# A nanobody against an alphaproteobacterial ribonuclease P protein

The starting design is a 112-residue nanobody with no reliably predicted position on its target, the protein component of ribonuclease P from Alphaproteobacteria. All structures and binding effects here are model predictions, not experimental findings.

Target sequence: MINKIRLRKDFINIQNNGNKNVCSSFIIQSYKNNSHNQPSRFGFTASKKVGGAVVRNKAKRRMRELVYSLKDRFKEFGYDYVLIARKNIVDKKFEDLKKDLNNTLKKMFP

Starting binder: EVQLVESGGGLVQAGGSLRLSCVASGIPLSRLVVAWYRQPPGNERDWVATIKKDRTGNADSVKGRFTVSRDNAKNTLYLQMNSLEPEDTATYYCWDSKKDIWGQGTLVTVSS

Computed backbone of the complex, before any changes:
């Protein structure tokens, strides 16, 4: 189960105060929160730039699947992550998305 | 096979106390990172408290009222809930973060 960010204020805080890592298919924002024993939380967003509602929902679903497949590579506690879809996420091979996420996570946590 | 079984839920009046148990089987609890979550009626699950090794953390909404502890000999995690409020009404779950395994839940109802 992936723990969700639910409050708009939390998304805004992460956008304003978090670290940003960009790859071709998505952007990851990360923020180390003050609750060091709180399980890490995830948010998934897709703007109208990605497409209509069906396309945006597919993009979010693919990002959730991607995070779950690499769950052990994220910090388990104390972080808030927001993944932001980019246009090509819906058509890219899942294994290529995994490579992109792995490489991004190596940059985030060397 | 790892299993988690919660118990100890029930009806309690506001201001009262209740202790929940989560019995782990299939692996020593000392090897687990375990958290309590709760799901209020009609809402999503919210984090309540975590025990990691000997350190604990609580959500702000329960800080000072709820205490998580464990008994490794009984392979059991506890959640002591004091000063209960109607807003604490929920199904309470224990969760193993490593295996992503949940118990079945135990219902706590706090009457005003």
């Amino acid at each position: 189960m992936i723990n969700k960010i639910r409050l708009r204020k939390d998304f805004i805080n992460i956008q304003n105060n978090g670290n940003k890592n960009v790859c071709s298919s998505f952007i990851i924002q990360s923020y180390k929160n003050n609750s060091h024993n709180q399980p890490s939380r995830f948010g998934f967003t897709a703007s109208k730039k990605v497409g209509g509602a069906v396309v945006r929902n597919k993009a979010k679903r693919r990002m959730r699947e991607l995070v779950y497949s690499l769950k052990d590579r994220f910090k388990e506690f104390g972080y808030d992550y927001v993944l932001i879809a980019r246009k090509n996420i819906v058509d890219k091979k899942f294994e290529d998305l995994k490579k992109d996420l792995n490489n991004t996570l190596k940059k985030m946590f060397p | 096979e790892v299993q988690l079984v919660e118990s100890g839920g029930g009806l309690v009046q506001a201001g009262g106390s209740l202790r929940l148990s989560c019995v782990a089987s299939g692996i020593p609890l000392s090897r687990l990172v375990v958290a309590w979550y709760r799901q209020p009626p009609g809402n999503e699950r919210d984090w309540v408290a975590t025990i990691k090794k000997d350190r604990t953390g609580n959500a702000d909404s329960v800080k000072g009222r709820f205490t998580v502890s464990r008994d490794n000999a009984k392979n059991t995690l506890y959640l002591q809930m004091n000063s209960l409020e109607p807003e604490d009404t929920a199904t309470y779950y224990c969760w193993d973060s490593k295996k992503d395994i949940w118990g079945q839940g135990t219902l706590v109802t706090v009457s005003s």

Numbering is sequential along each chain, without an antibody scheme. Residues belong to the binder unless marked as the target's.

## 1. Gly57Lys

Should the binder carry Gly57Lys, its affinity is predicted to fall. A long, positive side chain replaces a CDR2 glycine, but neither version docks convincingly, so contacts offer no explanation. The start remains the working design.

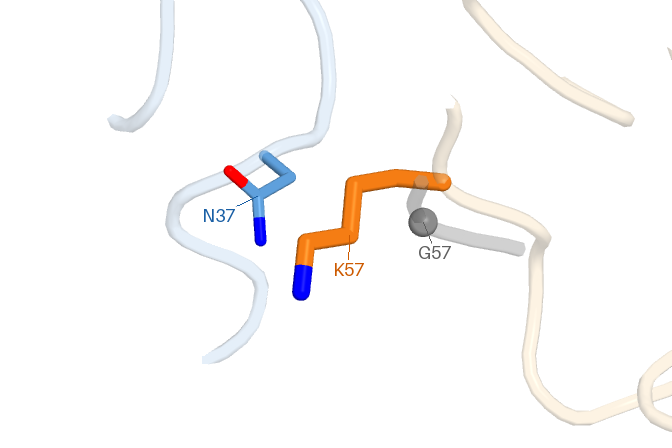
Gly57Lys near target Asn37, with old side chains in gray, new ones in orange and target residues in blue. Only one of the repeated predictions is pictured each time, with dashes for its possible hydrogen bonds; the text follows the consensus of the predictions, so the two can differ.

## 2. Thr50Met/Trp95Leu/Asp100Phe

Should Thr50Met/Trp95Leu/Asp100Phe be adopted, the target is expected to be held more weakly. CDR2 loses a hydroxyl, while CDR3 loses one aromatic ring system and gains another in place of an acid. The placement stays uncertain, and no single substitution can be blamed.

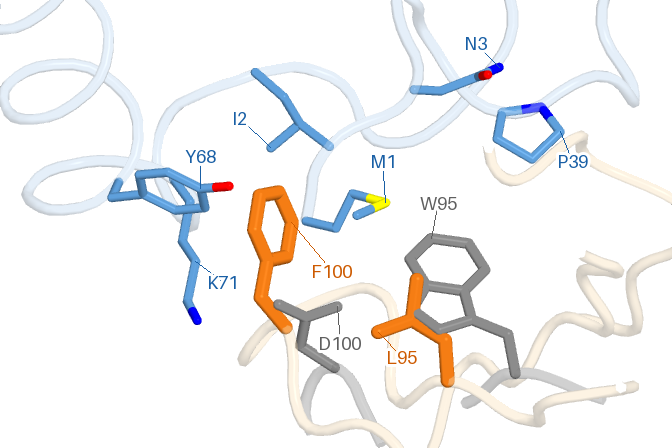
Asp100Phe and Trp95Leu with target Met1, Ile2, Asn3, Pro39, Tyr68 and Lys71.

## 3. Arg55Ile/Thr56Ile/Lys98Asp

If the binder takes on Arg55Ile/Thr56Ile/Lys98Asp, its modelled engagement is impaired. Two polar CDR2 residues become hydrophobic and a CDR3 charge is reversed, with no dependable interface to interpret.

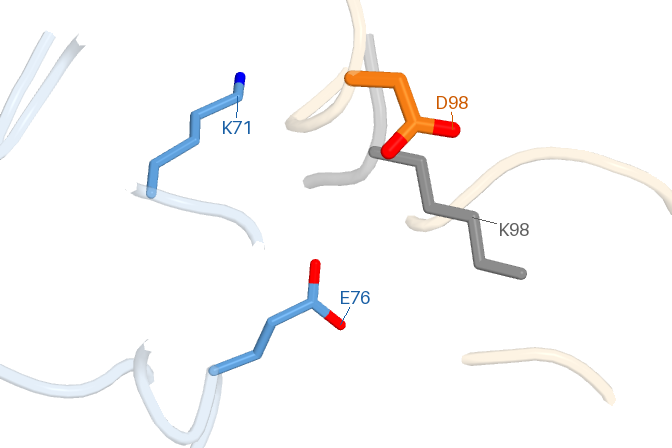
Lys98Asp with target Lys71 and Glu76.

## 4. Ser97Glu

The Ser97Glu mutant is dropped, with weaker predicted binding than the start. A small CDR3 hydroxyl gives way to a longer acid. The docking is still unresolved, leaving the cause open.

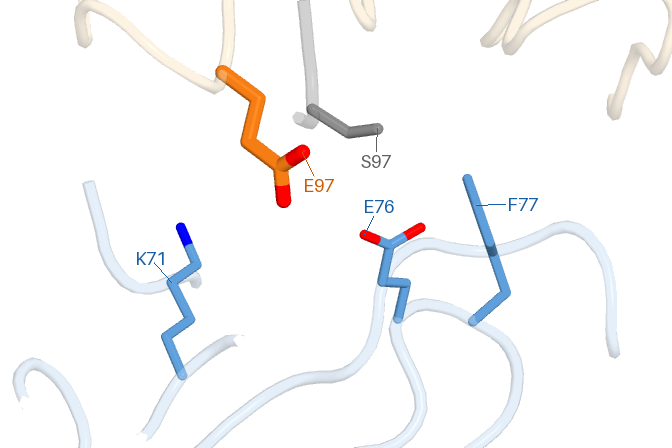
Ser97Glu with target Lys71, Glu76 and Phe77.

## 5. Val33Asn

Computationally, the binder carrying Val33Asn binds better than the start, and it becomes the working design. A defined pose emerges, with Asn33 in CDR1 hydrogen-bonding to target Glu76 and resting against target Phe77. Valine's side chain cannot donate a hydrogen bond, so the amide plausibly helps anchor the binder on this target loop.

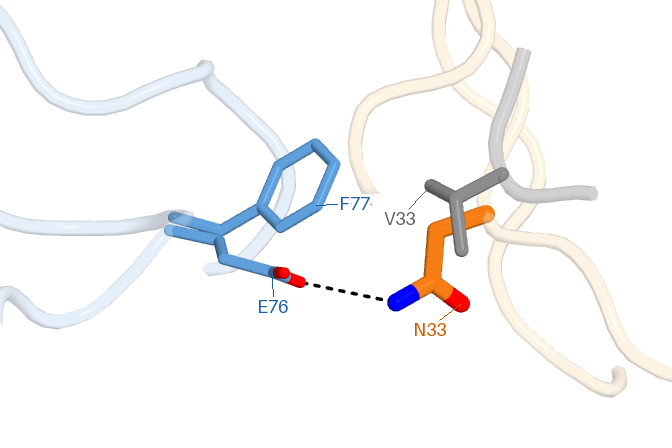
Val33Asn with target Glu76 and Phe77.

## 6. Arg55Ala/Ser97Arg

Should the binder carry Arg55Ala/Ser97Arg, its predicted affinity falls sharply. Arg55 in CDR2 only grazes target Asn37 in the working design, whereas Ser97 lies against target Phe77. The mutant has no settled pose. Crowding by arginine at 97 is a plausible cause, though the substitutions are not separated.

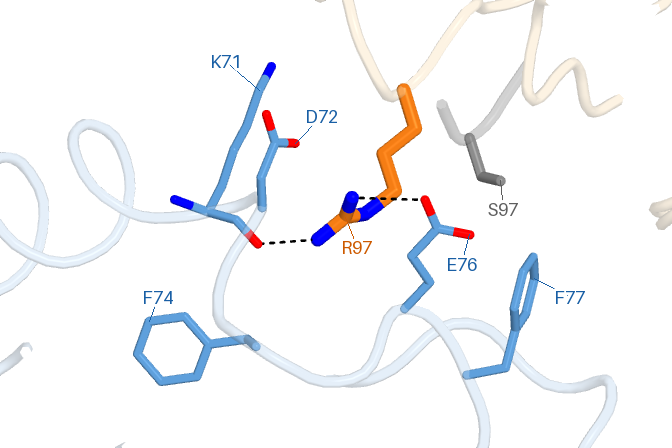
Ser97Arg with target Lys71, Asp72, Phe74, Glu76 and Phe77.

## 7. Trp95Phe

Should Trp95Phe be adopted, the model has the target held more weakly. Trp95 in CDR3 rests on target Pro39, a common pairing of aromatic ring and proline. With phenylalanine the docking becomes uncertain, perhaps because this design depends on the larger ring's surface.

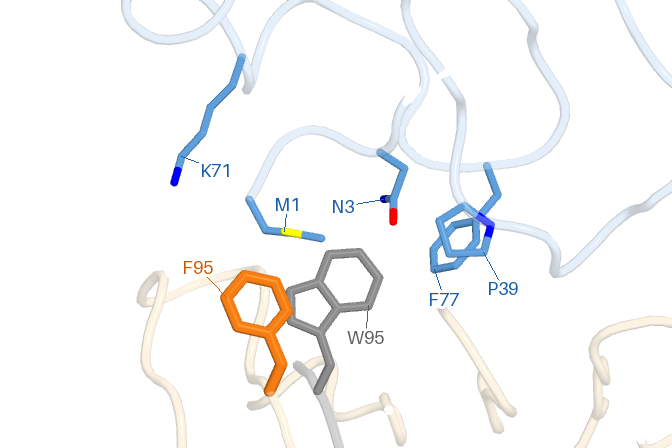
Trp95Phe with target Met1, Asn3, Pro39, Lys71 and Phe77.

## 8. Gly57Ala

If the binder takes on Gly57Ala, its predicted engagement is impaired. Gly57 just brushes target Asn37, and adding a methyl leaves no reliable pose. Since lysine also fares worse here, the position may need glycine's small size or backbone freedom.

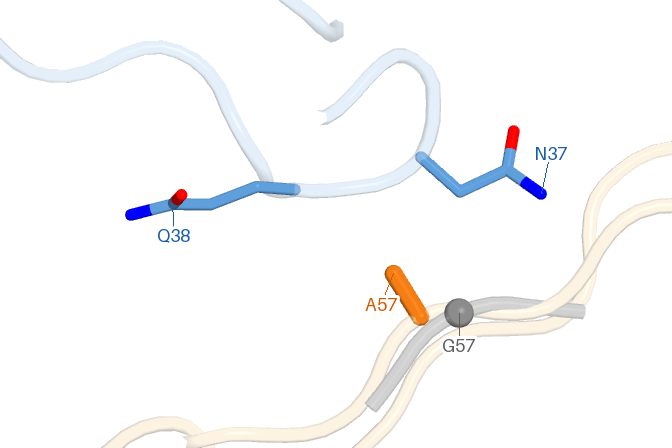
Gly57Ala with target Asn37 and Gln38.

## 9. Arg55Lys/Thr56Asp/Ser97Asp

The Arg55Lys/Thr56Asp/Ser97Asp mutant is set aside, as it is predicted to bind worse. Beforehand, Arg55 skims target Asn37, the Thr56 backbone hydrogen-bonds to that residue, and Ser97 meets target Phe77. Afterwards, the binder cannot be placed with confidence. An acid at 97 may be unwelcome near target Glu76, though the CDR2 changes could also contribute.

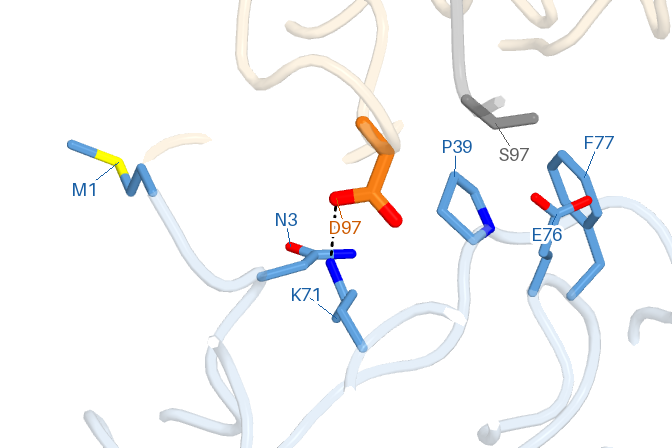
Ser97Asp with target Met1, Asn3, Pro39, Lys71, Glu76 and Phe77.

## 10. Asn33Arg/Lys52Arg/Gly57Arg

Computationally, the binder carrying Asn33Arg/Lys52Arg/Gly57Arg binds far worse than the working design. It gives up Asn33, which bonds to target Glu76, and the apparently sensitive Gly57. It also replaces Lys52 in CDR2, which hydrogen-bonds to the target His36 backbone and leans on target Phe77. No clear pose survives, possibly because three arginines are too bulky here.

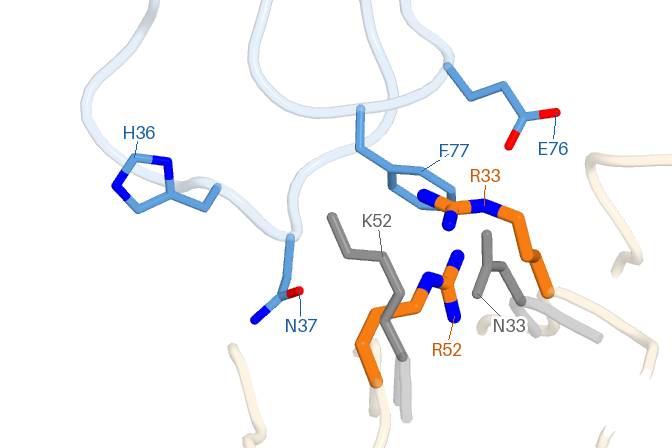
Asn33Arg and Lys52Arg, laid onto the earlier design's pose, with target His36, Asn37, Glu76 and Phe77.

## 11. Val34Thr/Trp95Phe/Asp100Trp

Should the binder carry Val34Thr/Trp95Phe/Asp100Trp, its predicted affinity rises greatly. This becomes the working design.

Asp100 in CDR3 had a salt bridge with target Lys71 and a hydrogen bond to the target Met1 backbone. Trp100 bonds to that methionine backbone to backbone and settles against target Ile2, Phe42, Val67, Tyr68 and Lys71. This largely hydrophobic patch draws on the target's N-terminus, a strand and a helix, and covering it plausibly outweighs the lost salt bridge.

Phe95 touches target Asn3 as well as Pro39, while position 34 in CDR1 makes no lasting contact either way. Elsewhere, Ser97 gains packing against target Pro39 and Glu76, and Lys98 against target Glu76. Tyr37 loses its packing on target Asn3, Trp47 its packing on target Pro39, and Thr56 its bond to target Asn37.

Trp100 is the likeliest contributor, but it is not tested alone. Trp95Phe is unfavorable by itself, so it either depends on its partners or is outweighed by them.

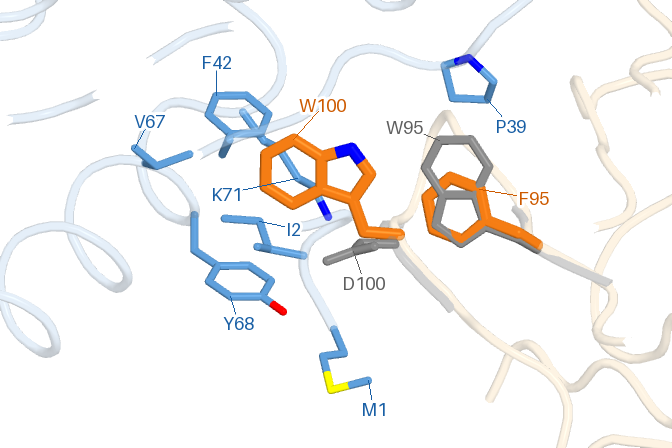
Asp100Trp and Trp95Phe, with the old binder laid onto the new pose, beside target Met1, Ile2, Pro39, Phe42, Val67, Tyr68 and Lys71.

## 12. Lys52Arg

Should Lys52Arg be adopted, the target is expected to be held about equally tightly, so lysine stays. Both long, basic side chains bond to the target His36 backbone and lie against target Phe77. This hints that the other substitutions account for the loss in mutant 10, although the background differs.

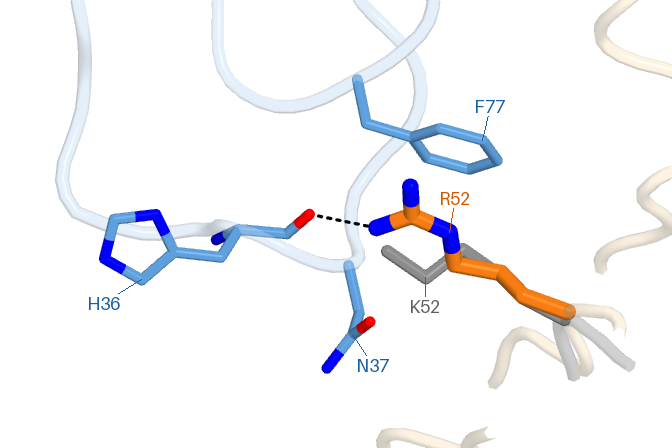
Lys52Arg with target His36, Asn37 and Phe77.

## 13. Lys98Asp/Trp100Glu

If the binder takes on Lys98Asp/Trp100Glu, its modelled engagement is severely impaired. Lys98 had packed against target Glu76 and bonded to it through the backbone, while Trp100 covered the hydrophobic patch. The mutant has no trustworthy pose. Aspartate could repel the target glutamate, and an acid at 100 would suit the patch poorly, so either may be responsible.

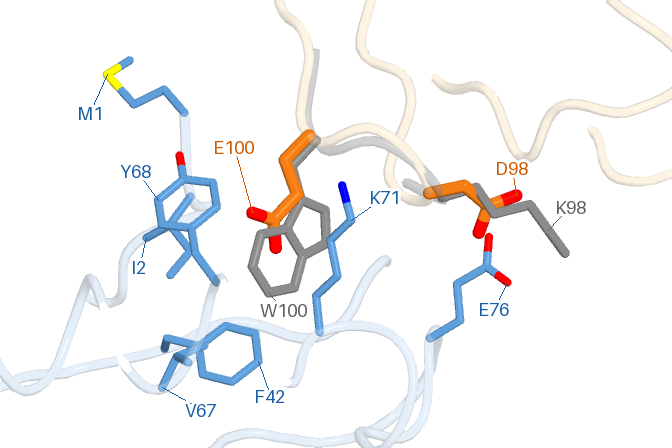
Trp100Glu and Lys98Asp, laid onto the earlier design's pose, with target Met1, Ile2, Phe42, Val67, Tyr68, Lys71 and Glu76.

## 14. Lys98Arg/Lys99Gly

The Lys98Arg/Lys99Gly mutant is predicted to bind better and becomes the working design. Arg98 keeps the backbone bond and packing with target Glu76 and adds a salt bridge, perhaps through the reach of its guanidinium group. Position 99 in CDR3 only brushes target Lys71 before and after, though glycine may ease charge repulsion. Lys52 also gains packing against target Asn37. Neither substitution can take sole credit.

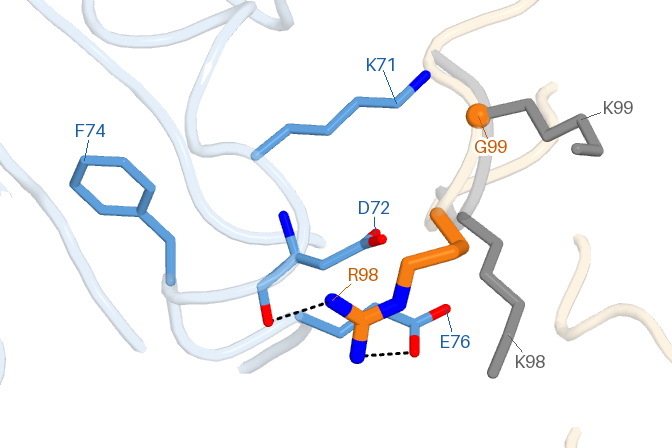
Lys98Arg and Lys99Gly with target Lys71, Asp72, Phe74 and Glu76.

## 15. Ser97Lys/Arg98Lys/Trp100Leu

Computationally, the binder carrying Ser97Lys/Arg98Lys/Trp100Leu binds far worse than the working design, and its placement becomes unreliable. Ser97 had nestled among target Pro39, Glu76 and Phe77, hydrogen-bonding to the glutamate, and lysine may not fit there. Leucine also offers the hydrophobic patch less surface than tryptophan. Position 98 gives up its salt-bridging arginine, but lysine is tolerated there in mutant 11, making the other two changes likelier causes.

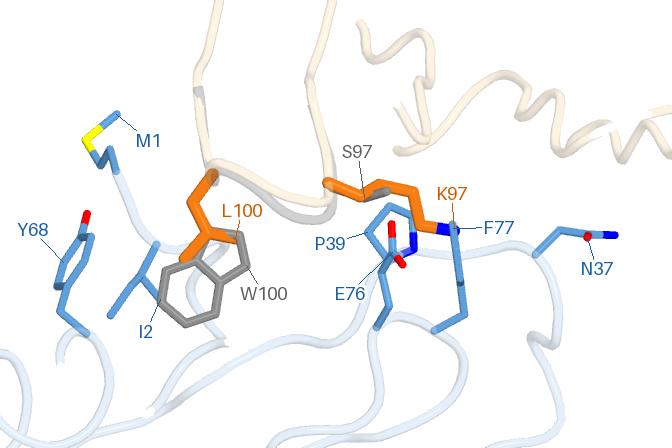
Trp100Leu and Ser97Lys, laid onto the earlier design's pose, with target Met1, Ile2, Asn37, Pro39, Tyr68, Glu76 and Phe77.

## 16. Thr50Val/Arg55Thr/Trp100Phe

Should the binder carry Thr50Val/Arg55Thr/Trp100Phe, its predicted affinity holds roughly steady, and the working design is unchanged. Phe100 keeps all of tryptophan's contacts, suggesting that either ring serves in this background. Val50 still rests on target Asn37 and Phe77 but lacks threonine's hydrogen bond to the target Asn37 backbone. Lys52 loses its packing on that asparagine, and position 55 has no stable contact in either form.

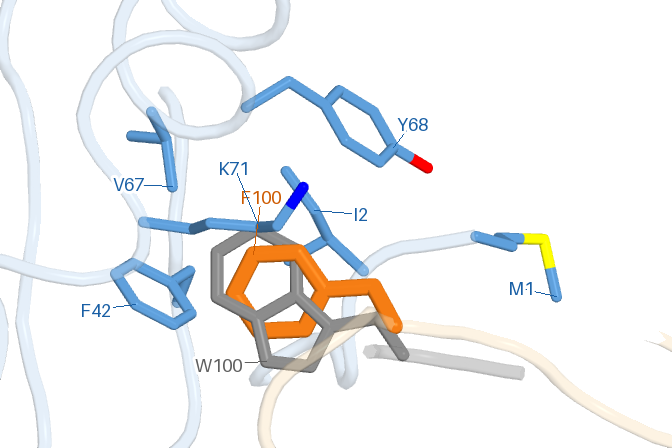
Trp100Phe with target Met1, Ile2, Phe42, Val67, Tyr68 and Lys71.

## What the target favors

The best design is mutant 14, carrying Val33Asn/Val34Thr/Trp95Phe/Lys98Arg/Lys99Gly/Asp100Trp. It is predicted to bind far better than the start, through a confidently modelled interface.

Final binder: EVQLVESGGGLVQAGGSLRLSCVASGIPLSRLNTAWYRQPPGNERDWVATIKKDRTGNADSVKGRFTVSRDNAKNTLYLQMNSLEPEDTATYYCFDSRGWIWGQGTLVTVSS

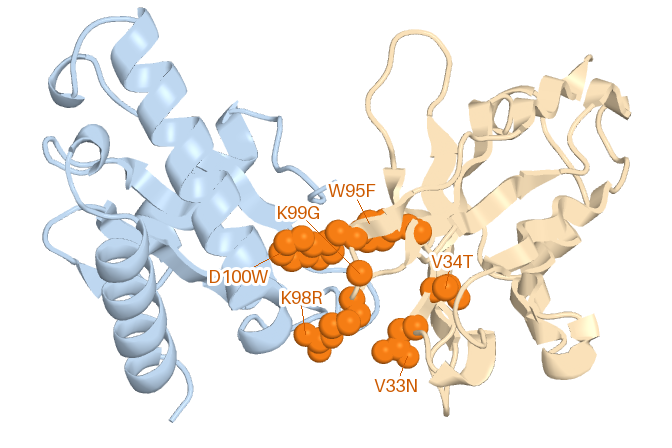
The whole final complex, with the target in pale blue, the binder in pale orange and side chains that differ from the start as orange spheres.

The predictions favor an aromatic residue at 100, against target Ile2, Phe42, Val67, Tyr68 and Lys71. Around target Glu76 and Phe77, they favor compact hydrogen-bonding residues, Asn33 and Ser97, with a salt-bridging Arg98 alongside Gly99. Lysine or arginine at 52 reaches the target His36 backbone, and threonine or valine at 50 covers target Asn37. An aromatic at 95 lies on target Pro39, with phenylalanine favored only together with Thr34 and Trp100.

Framework residues complete the interface, though none is varied. Tyr37 hydrogen-bonds to target Asn3, Glu44 forms a salt bridge with target Arg6, Trp47 rests on target Asn37 and Gln38, and Trp102 meets target Met1 and Asn3.

The predictions disfavor replacing Gly57 and placing charged residues at 97. On evidence from combined substitutions only, they also argue against arginine at 33, an acid at 98, and glutamate or leucine at 100.